# Varying a nanobody against a Spiroplasma YlxR family protein

The surface covered by this nanobody, on a YlxR family protein from an unclassified Spiroplasma, comprised a strand and the loop following it, flanked by a short helical stretch and the C-terminal helix. It mixed exposed hydrophobic side chains with polar groups available for hydrogen bonding.

Target sequence: MAKQKLVYRQCIVTKVVVLRSELIRVVKTKQEQVLVDLNYCLAGKGAYVKREVAIIEKMQKKQLLEKIFKTQIVDNIYLLLLKVVKEQEHSN

Starting nanobody: EVQLVESGGGVVQPGRSLRLSCAASGFTLRNYVMHWVRQAPGKGLEWIGWILSSDITQYNPSLKSLVTISRDDSTNTLYLQMNSLRAEDTAIYYCARGGPSEDRGGFDYWGKGTLVTVSS

Structure prediction before any mutation:
Amino acid sequence: MAKQKLVYRQCIVTKVVVLRSELIRVVKTKQEQVLVDLNYCLAGKGAYVKREVAIIEKMQKKQLLEKIFKTQIVDNIYLLLLKVVKEQEHSN
Amino acid sequence: EVQLVESGGGVVQPGRSLRLSCAASGFTLRNYVMHWVRQAPGKGLEWIGWILSSDITQYNPSLKSLVTISRDDSTNTLYLQMNSLRAEDTAIYYCARGGPSEDRGGFDYWGKGTLVTVSS
């Protein structure tokens, strides 16, 4: 029988701890690049956010990724997150 | 039944280009986030990139400008174009479908892989 490992992480917007699968991981790599890590496998400092448009928009308004990663965030990361959330609503 | 079958691997000389294919059956590629990953001998898995249904892509920065992911809806086939191949690109290359399963690094299906050997 397959053993399923449950991983919990805190959403950086809501501060609520939920299953990692309910969150999108954004990672800052050692090369100082910020990427959307859809499969939870990229090395680096991670931040997790709920898969909800309103929550992503709040994160962008508050510049939470900039604060957590202490770096400039190009606008396309927030736009990419919004597109991912909208597409994945049909997958989940 | 969901299946992913990679092909196009083989032995190539350094500096050459190669395009890998991933034929999908049992689902429509465009409806899922699709990934390419690779595993070099004695190494862990290395993520190459993903493509969204809208054709937006993101690539591993260590491989930027060396790889391109695309797909053909009419044949339900995912592609990985690799350029300027080097010996360190020797690996088994896998395509994978994104899913909620954390047990497989977030992939719910992937193929058996296709071997690329870069050798002079």
């Amino acid at each position: 029988m397959a053993k399923q490992k449950l991983v919990y992480r805190q959403c950086i917007v809501t501060k609520v701890v939920v299953l990692r699968s309910e969150l999108i991981r954004v990672v800052k790599t050692k090369q100082e690049q910020v990427l959307v890590d859809l499969n939870y496998c990229l090395a680096g400092k991670g931040a997790y956010v709920k898969r909800e448009v309103a929550i992503i928009e709040k994160m962008q308004k508050k510049q939470l990724l900039e604060k957590i990663f202490k770096t400039q965030i190009v606008d396309n990361i927030y736009l990419l997150l919004l597109k991912v959330v909208k597409e994945q609503e049909h997958s989940n | 039944e969901v299946q992913l079958v990679e092909s196009g691997g083989g032995v190539v000389q350094p500096g050459r280009s190669l395009r890998l294919s991933c034929a999908a059956s049992g689902f429509t590629l465009r409806n899922y986030v699709m990934h390419w990953v690779r595993q070099a001998p004695g190494k862990g898995l290395e993520w190459i990139g993903w493509i969204l249904s809208s054709d937006i892509t993101q690539y591993n920065p260590s491989l930027k400008s060396l790889v391109t992911i695309s797909r053909d809806d009419s044949t339900n086939t995912l592609y990985l174009q690799m350029n300027s191949l080097r010996a360190e690109d020797t690996a088994i290359y896998y395509c994978a479908r994104g899913g909620p399963s954390e047990d497989r690094g977030g992939f719910d299906y992937w193929g058996k892989g296709t071997l690329v050997t870069v050798s002079s």

All structures and outcomes here are predictions, with no binding measurements behind them. At each step, a script mutated the current lead, meaning the best nanobody so far, and the variant was compared with it.

## Step 1: E102P

E102 sat in CDR3 of the starting nanobody, which could not be placed reliably on the target. The predicted effect of E102P was stronger binding, and the variant became the current lead. P102 only grazed target R20, S21 and Y40, so proline may have helped by restricting the loop's shape.

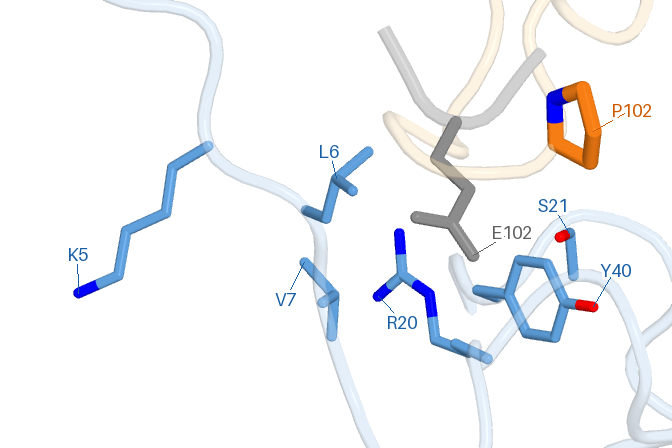
E102P, with the old side chain in gray, the new one in orange, and target residues including R20, S21 and Y40 in blue. Each close-up shows one of several predicted models, with close polar atoms joined by dashes; the description keeps to bonds found in a majority of the models.

## Step 2: D103N/F107R

In CDR3, D103 hydrogen-bonded to target R20 and S21, while F107 rested against target C41. The pair weakened predicted affinity and was dropped. No dependable pose emerged. Removing a negative charge near R20 or putting a charge into a hydrophobic contact could each have been responsible.

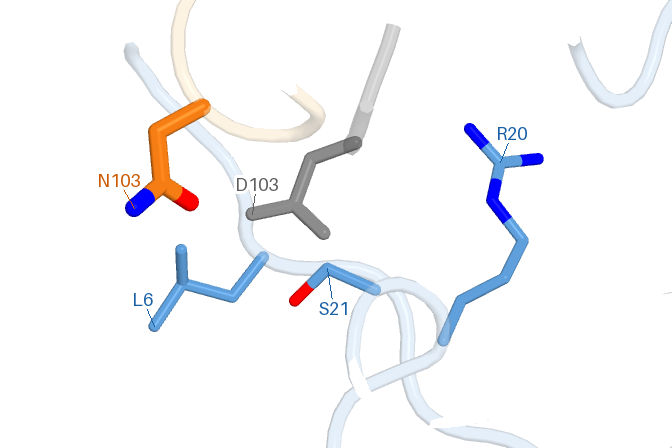
D103N laid onto the earlier design's pose, beside target L6, R20 and S21.

## Step 3: Q58Y/P102T

Q58 in CDR2 lay against target L35, V36 and L80 and hydrogen-bonded to the V36 backbone, while binder P102 skimmed target R20, S21 and Y40. The binder bearing Q58Y/P102T was predicted to engage far less tightly than the current lead and was discarded. Its placement was uncertain, and the cost of a bulky tyrosine could not be separated from that of losing proline.

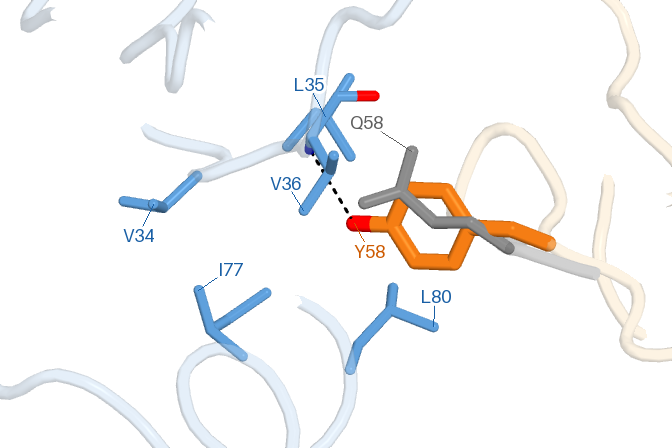
Q58Y with target residues including L35, V36 and L80.

## Step 4: G105A

G105 in CDR3 lightly touched target R20, N39 and Y40. G105A seemed to leave computed affinity intact, and the lead stayed unchanged. Alanine added only a glancing contact with target Q4, suggesting room for a methyl group but little reward.

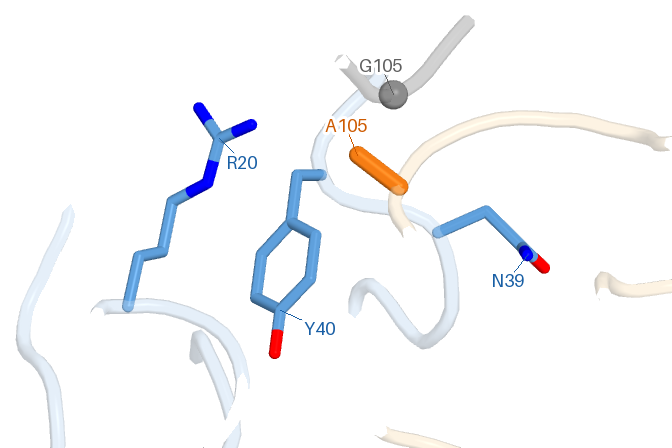
G105A beside target R20, N39 and Y40.

## Step 5: G98N

G98 in CDR3 just reached target N39. With G98N, binding was expected to be neither stronger nor weaker, and glycine stayed. Asparagine brushed target L38 and N39, while the pose shifted and binder W47 and F107 lost their packing against target L35 and C41, respectively. The contacts did not explain why those losses were tolerated.

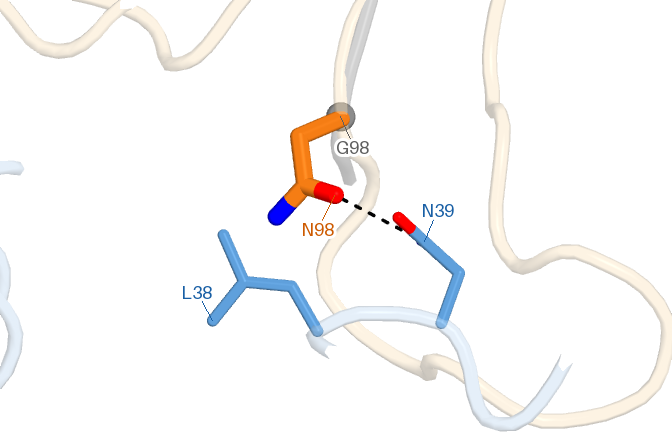
G98N near target L38 and N39, with the old binder laid onto the new pose.

## Step 6: G98H

Histidine next replaced the same glycine beside target N39. G98H left predicted affinity about as it was and was not adopted. In a shifted pose, H98 pressed against target L38 and hydrogen-bonded to target Q88, and binder W47 traded target L35 for C41. Binder H35 lost its hydrogen bond to N39, and binder S54 its packing on target E87, so gains and losses may have cancelled.

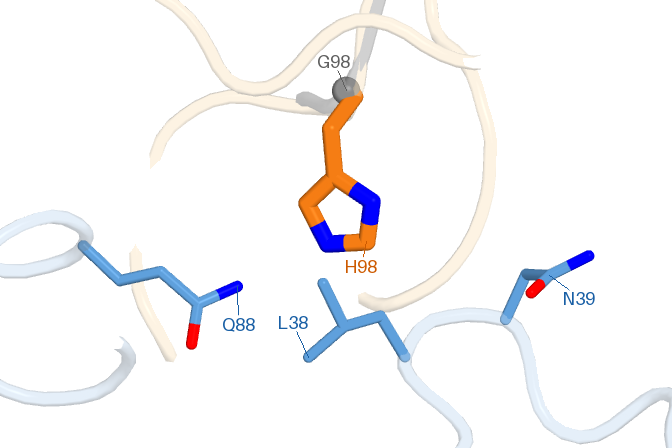
G98H near target L38, N39 and Q88, with the old binder laid onto the new pose.

## Step 7: I56E

I56 in CDR2 leaned on K83 in the target's C-terminal helix. The I56E binder was modelled as engaging less tightly than the current lead and was set aside. It had no trustworthy pose. Although glutamate can pair with lysine, this position probably favored hydrophobic contact with the lysine's hydrocarbon stem.

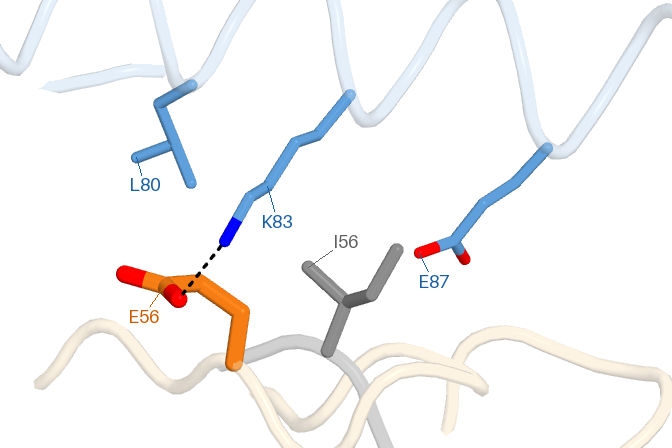
I56E beside target L80, K83 and E87.

## Step 8: G99A

G99 in CDR3 made only faint contact with target N39. G99A seemed to enhance predicted affinity greatly and joined E102P in the lead. The A99 backbone now hydrogen-bonded to N39. Alanine permits fewer backbone conformations than glycine, which may have steadied this version of the loop.

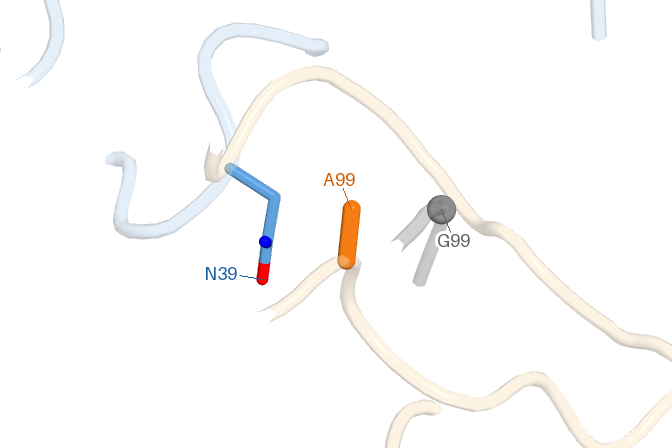
G99A beside target N39.

## Step 9: P102E

P102, whose backbone by now hydrogen-bonded to target S21, was returned to glutamate. The expected effect was weaker binding, so proline stayed. E102 scarcely reached S21, and binder S53 lost its backbone hydrogen bond to target E87. As in step 1, proline's advantage plausibly lay in shaping the backbone.

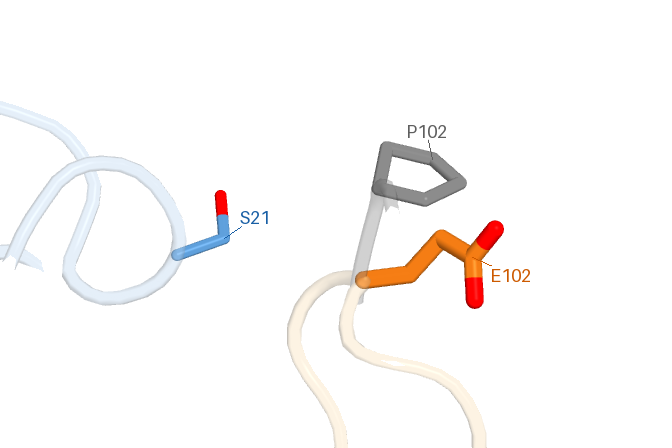
P102E beside target S21.

## Step 10: H35Y/Q58M

H35 in CDR1 packed against and hydrogen-bonded to target N39. Binder Q58 still contacted target L35, V36 and L80, bonding to the V36 backbone. H35Y/Q58M sharply weakened predicted affinity and was rejected. The variant could not be positioned with confidence. Tyrosine may have crowded N39, and methionine lacks glutamine's hydrogen-bonding amide, but neither was tested alone.

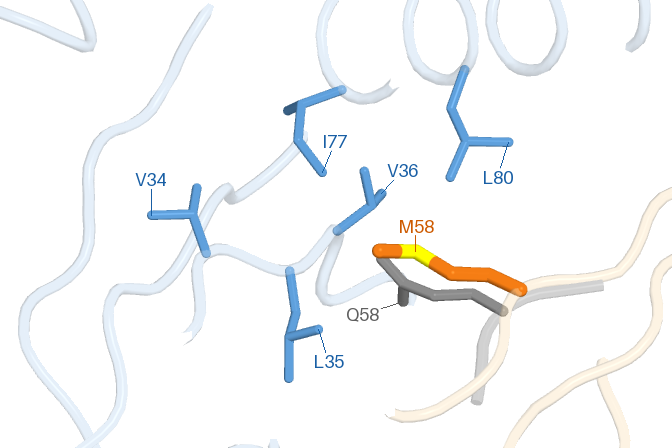
Q58M with target residues including L35, V36 and L80.

## Step 11: S54G/G105A

S54 in CDR2 hydrogen-bonded to target E87, and binder G105 still grazed target R20, N39 and Y40. The binder bearing both mutations was predicted to engage more tightly than the current lead and replaced it.

A105 packed against Y40. G54 hardly touched E87, but binder S53 and I56 now packed against that residue. S53 lost its backbone bond to E87, and binder L52 its packing on target L38. G105A alone had been neutral in an earlier lead, so the gain could have come from either mutation in this setting, or from both.

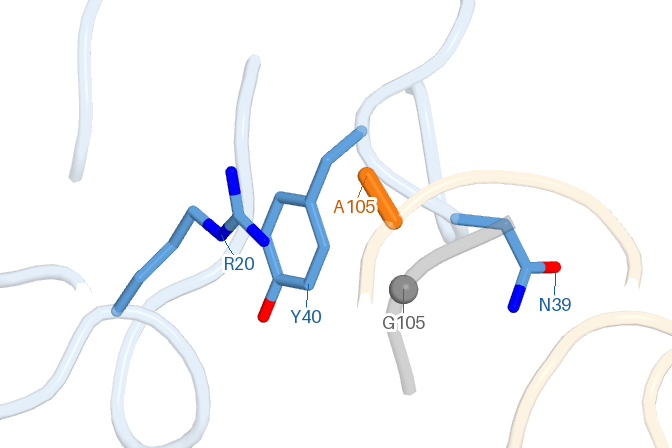
G105A with target R20, N39 and Y40.

## Step 12: V33L

V33 in CDR1 sat against target L38. V33L seemed to diminish computed affinity, and valine was retained. Leucine met the same residue without gaining another partner, suggesting that the shorter side chain fitted this space better.

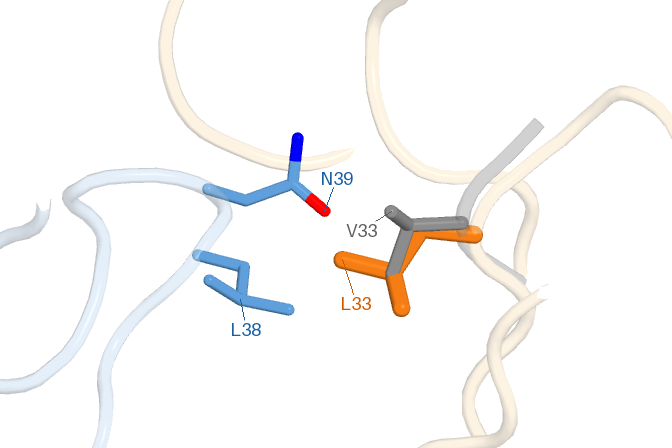
V33L beside target L38 and N39.

## Step 13: F107L

The ring of binder F107 lay against target C41. The predicted effect of F107L was stronger binding, and it was carried forward. Leucine preserved the C41 contact. A smaller hydrophobic group may have fitted more comfortably, though the contacts alone did not explain the gain.

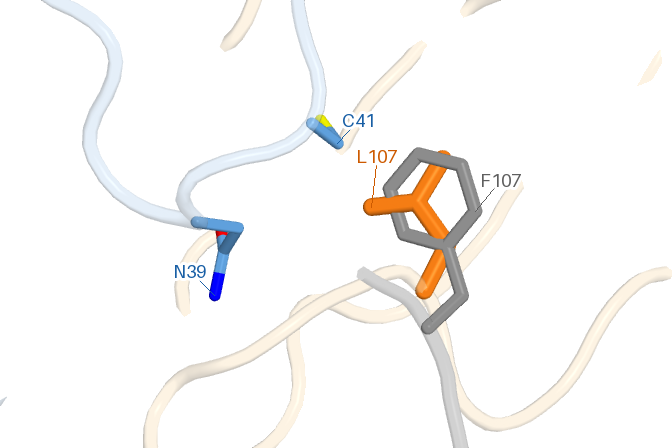
F107L beside target N39 and C41.

## Step 14: A99R

Binder A99 held target N39 through a backbone hydrogen bond. A99R left modelled affinity essentially unchanged, and alanine stayed. Arginine kept that bond, while binder D103 and L107 gained packing against target Q4 and N39, respectively. A contact made through the backbone probably allowed very different side chains.

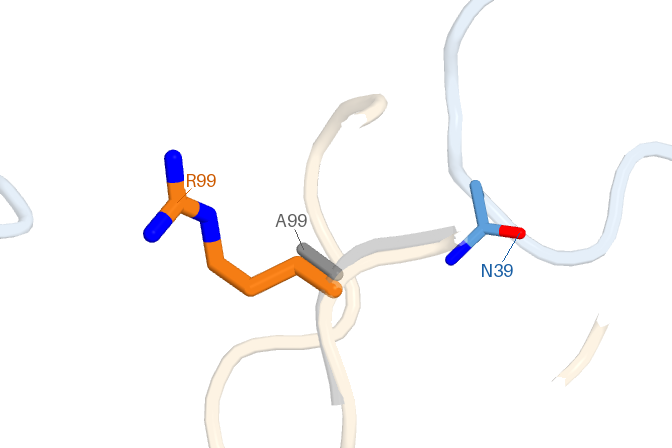
A99R beside target N39.

## Step 15: A99G

A99, with its backbone bond to target N39, was next returned to glycine. This binder was expected to engage about as tightly as the current lead, which was kept. G99 only brushed N39, binder P102 lost its bond to target S21, and binder R104 its packing on target Y40. These losses did not explain the tie. Mutations adopted since step 8 may have made alanine dispensable.

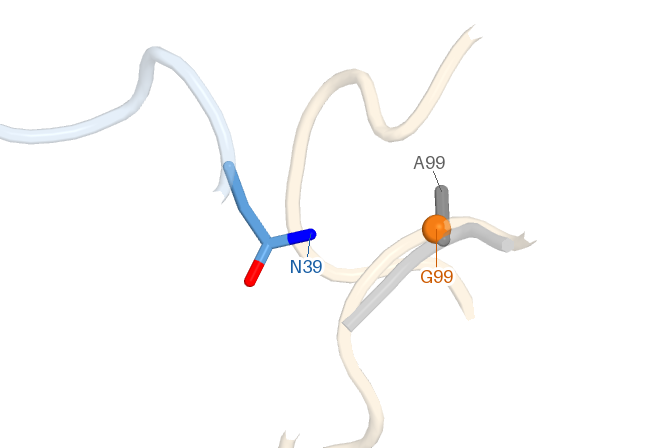
A99G beside target N39.

## Step 16: G98M

Binder G98 still made only slight contact with target N39. G98M seemed to diminish predicted affinity severely and was discarded. Methionine packed against target L38 and N39, and binder G106 and L107 gained contacts with N39. However, binder H35 and A99 lost their hydrogen bonds to N39, and binder W47 its packing on target L35.

Asparagine and histidine had been tolerated in an earlier lead, with shifted poses, so size alone was an incomplete explanation. This lead may have been less able to accommodate a side chain, particularly a long nonpolar one.

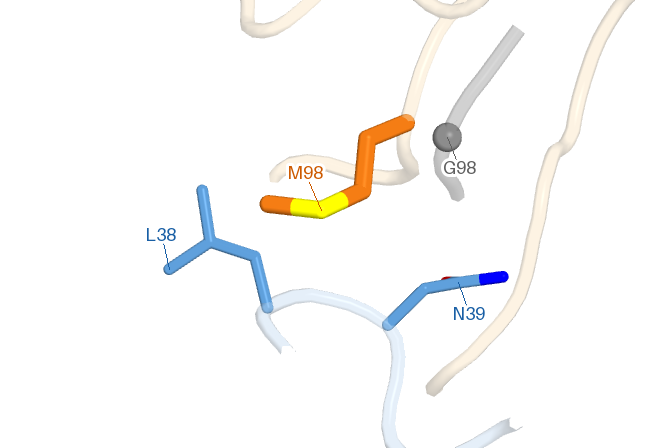
G98M beside target L38 and N39.

## Step 17: V33K

Binder V33, resting on target L38, was changed to lysine. The computed effect was much weaker binding, and valine stayed. K33 still met L38, and binder A105 and L107 gained packing on target Y40 and N39, respectively. Binder R104, however, lost its hydrogen bonds to target S21 and N39 and its packing on Y40. Extra length probably fitted poorly, as with leucine, and charge beside a hydrophobic partner may have added to the cost.

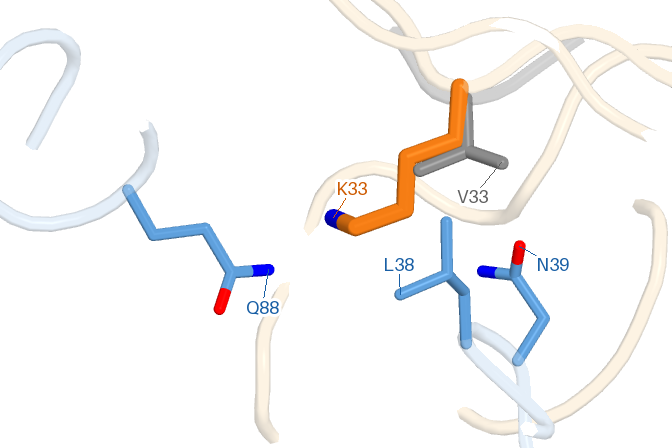
V33K beside target L38, N39 and Q88.

## The resulting design

The best design was the lead from step 13, carrying S54G/G99A/E102P/G105A/F107L. Its predicted binding was far better than the start's, and its interface was modelled with confidence.

Final sequence: EVQLVESGGGVVQPGRSLRLSCAASGFTLRNYVMHWVRQAPGKGLEWIGWILSGDITQYNPSLKSLVTISRDDSTNTLYLQMNSLRAEDTAIYYCARGAPSPDRAGLDYWGKGTLVTVSS

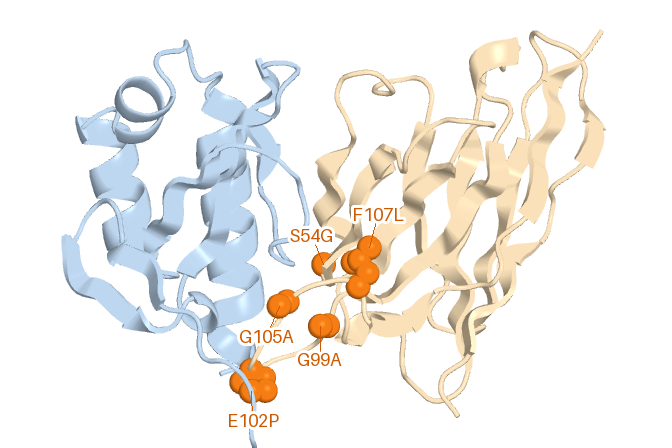
The final complex, with the target in pale blue, the binder in pale orange and side chains that differ from the start as orange spheres.

## What this target wanted from a binder

The predictions favored hydrophobic cover for the target's strand, loop and C-terminal helix. Binder V33 supplied a compact partner for target L38, while the aromatic W47 and W50 covered target L35, V36, L38, L42 and L80. The binder's aliphatic L52 and I56 lay along target K83, V84 and E87.

Polar side chains complemented this packing: binder Q58 bonded to the target V36 backbone, H35 to target N39, and S53 to target E87. CDR3 relied heavily on its backbone, reaching N39 through A99, R104 and G106, and target S21 through P102. There the predictions preferred proline to glutamate at 102, and leucine to phenylalanine at 107 against target C41. Position 99 ultimately accepted alanine, glycine or arginine.

The predictions argued against longer side chains at binder position 33, glutamate at 56 and methionine at 98. They also favored keeping H35, Q58 and D103 and avoiding arginine at 107, although that evidence came only from paired mutations.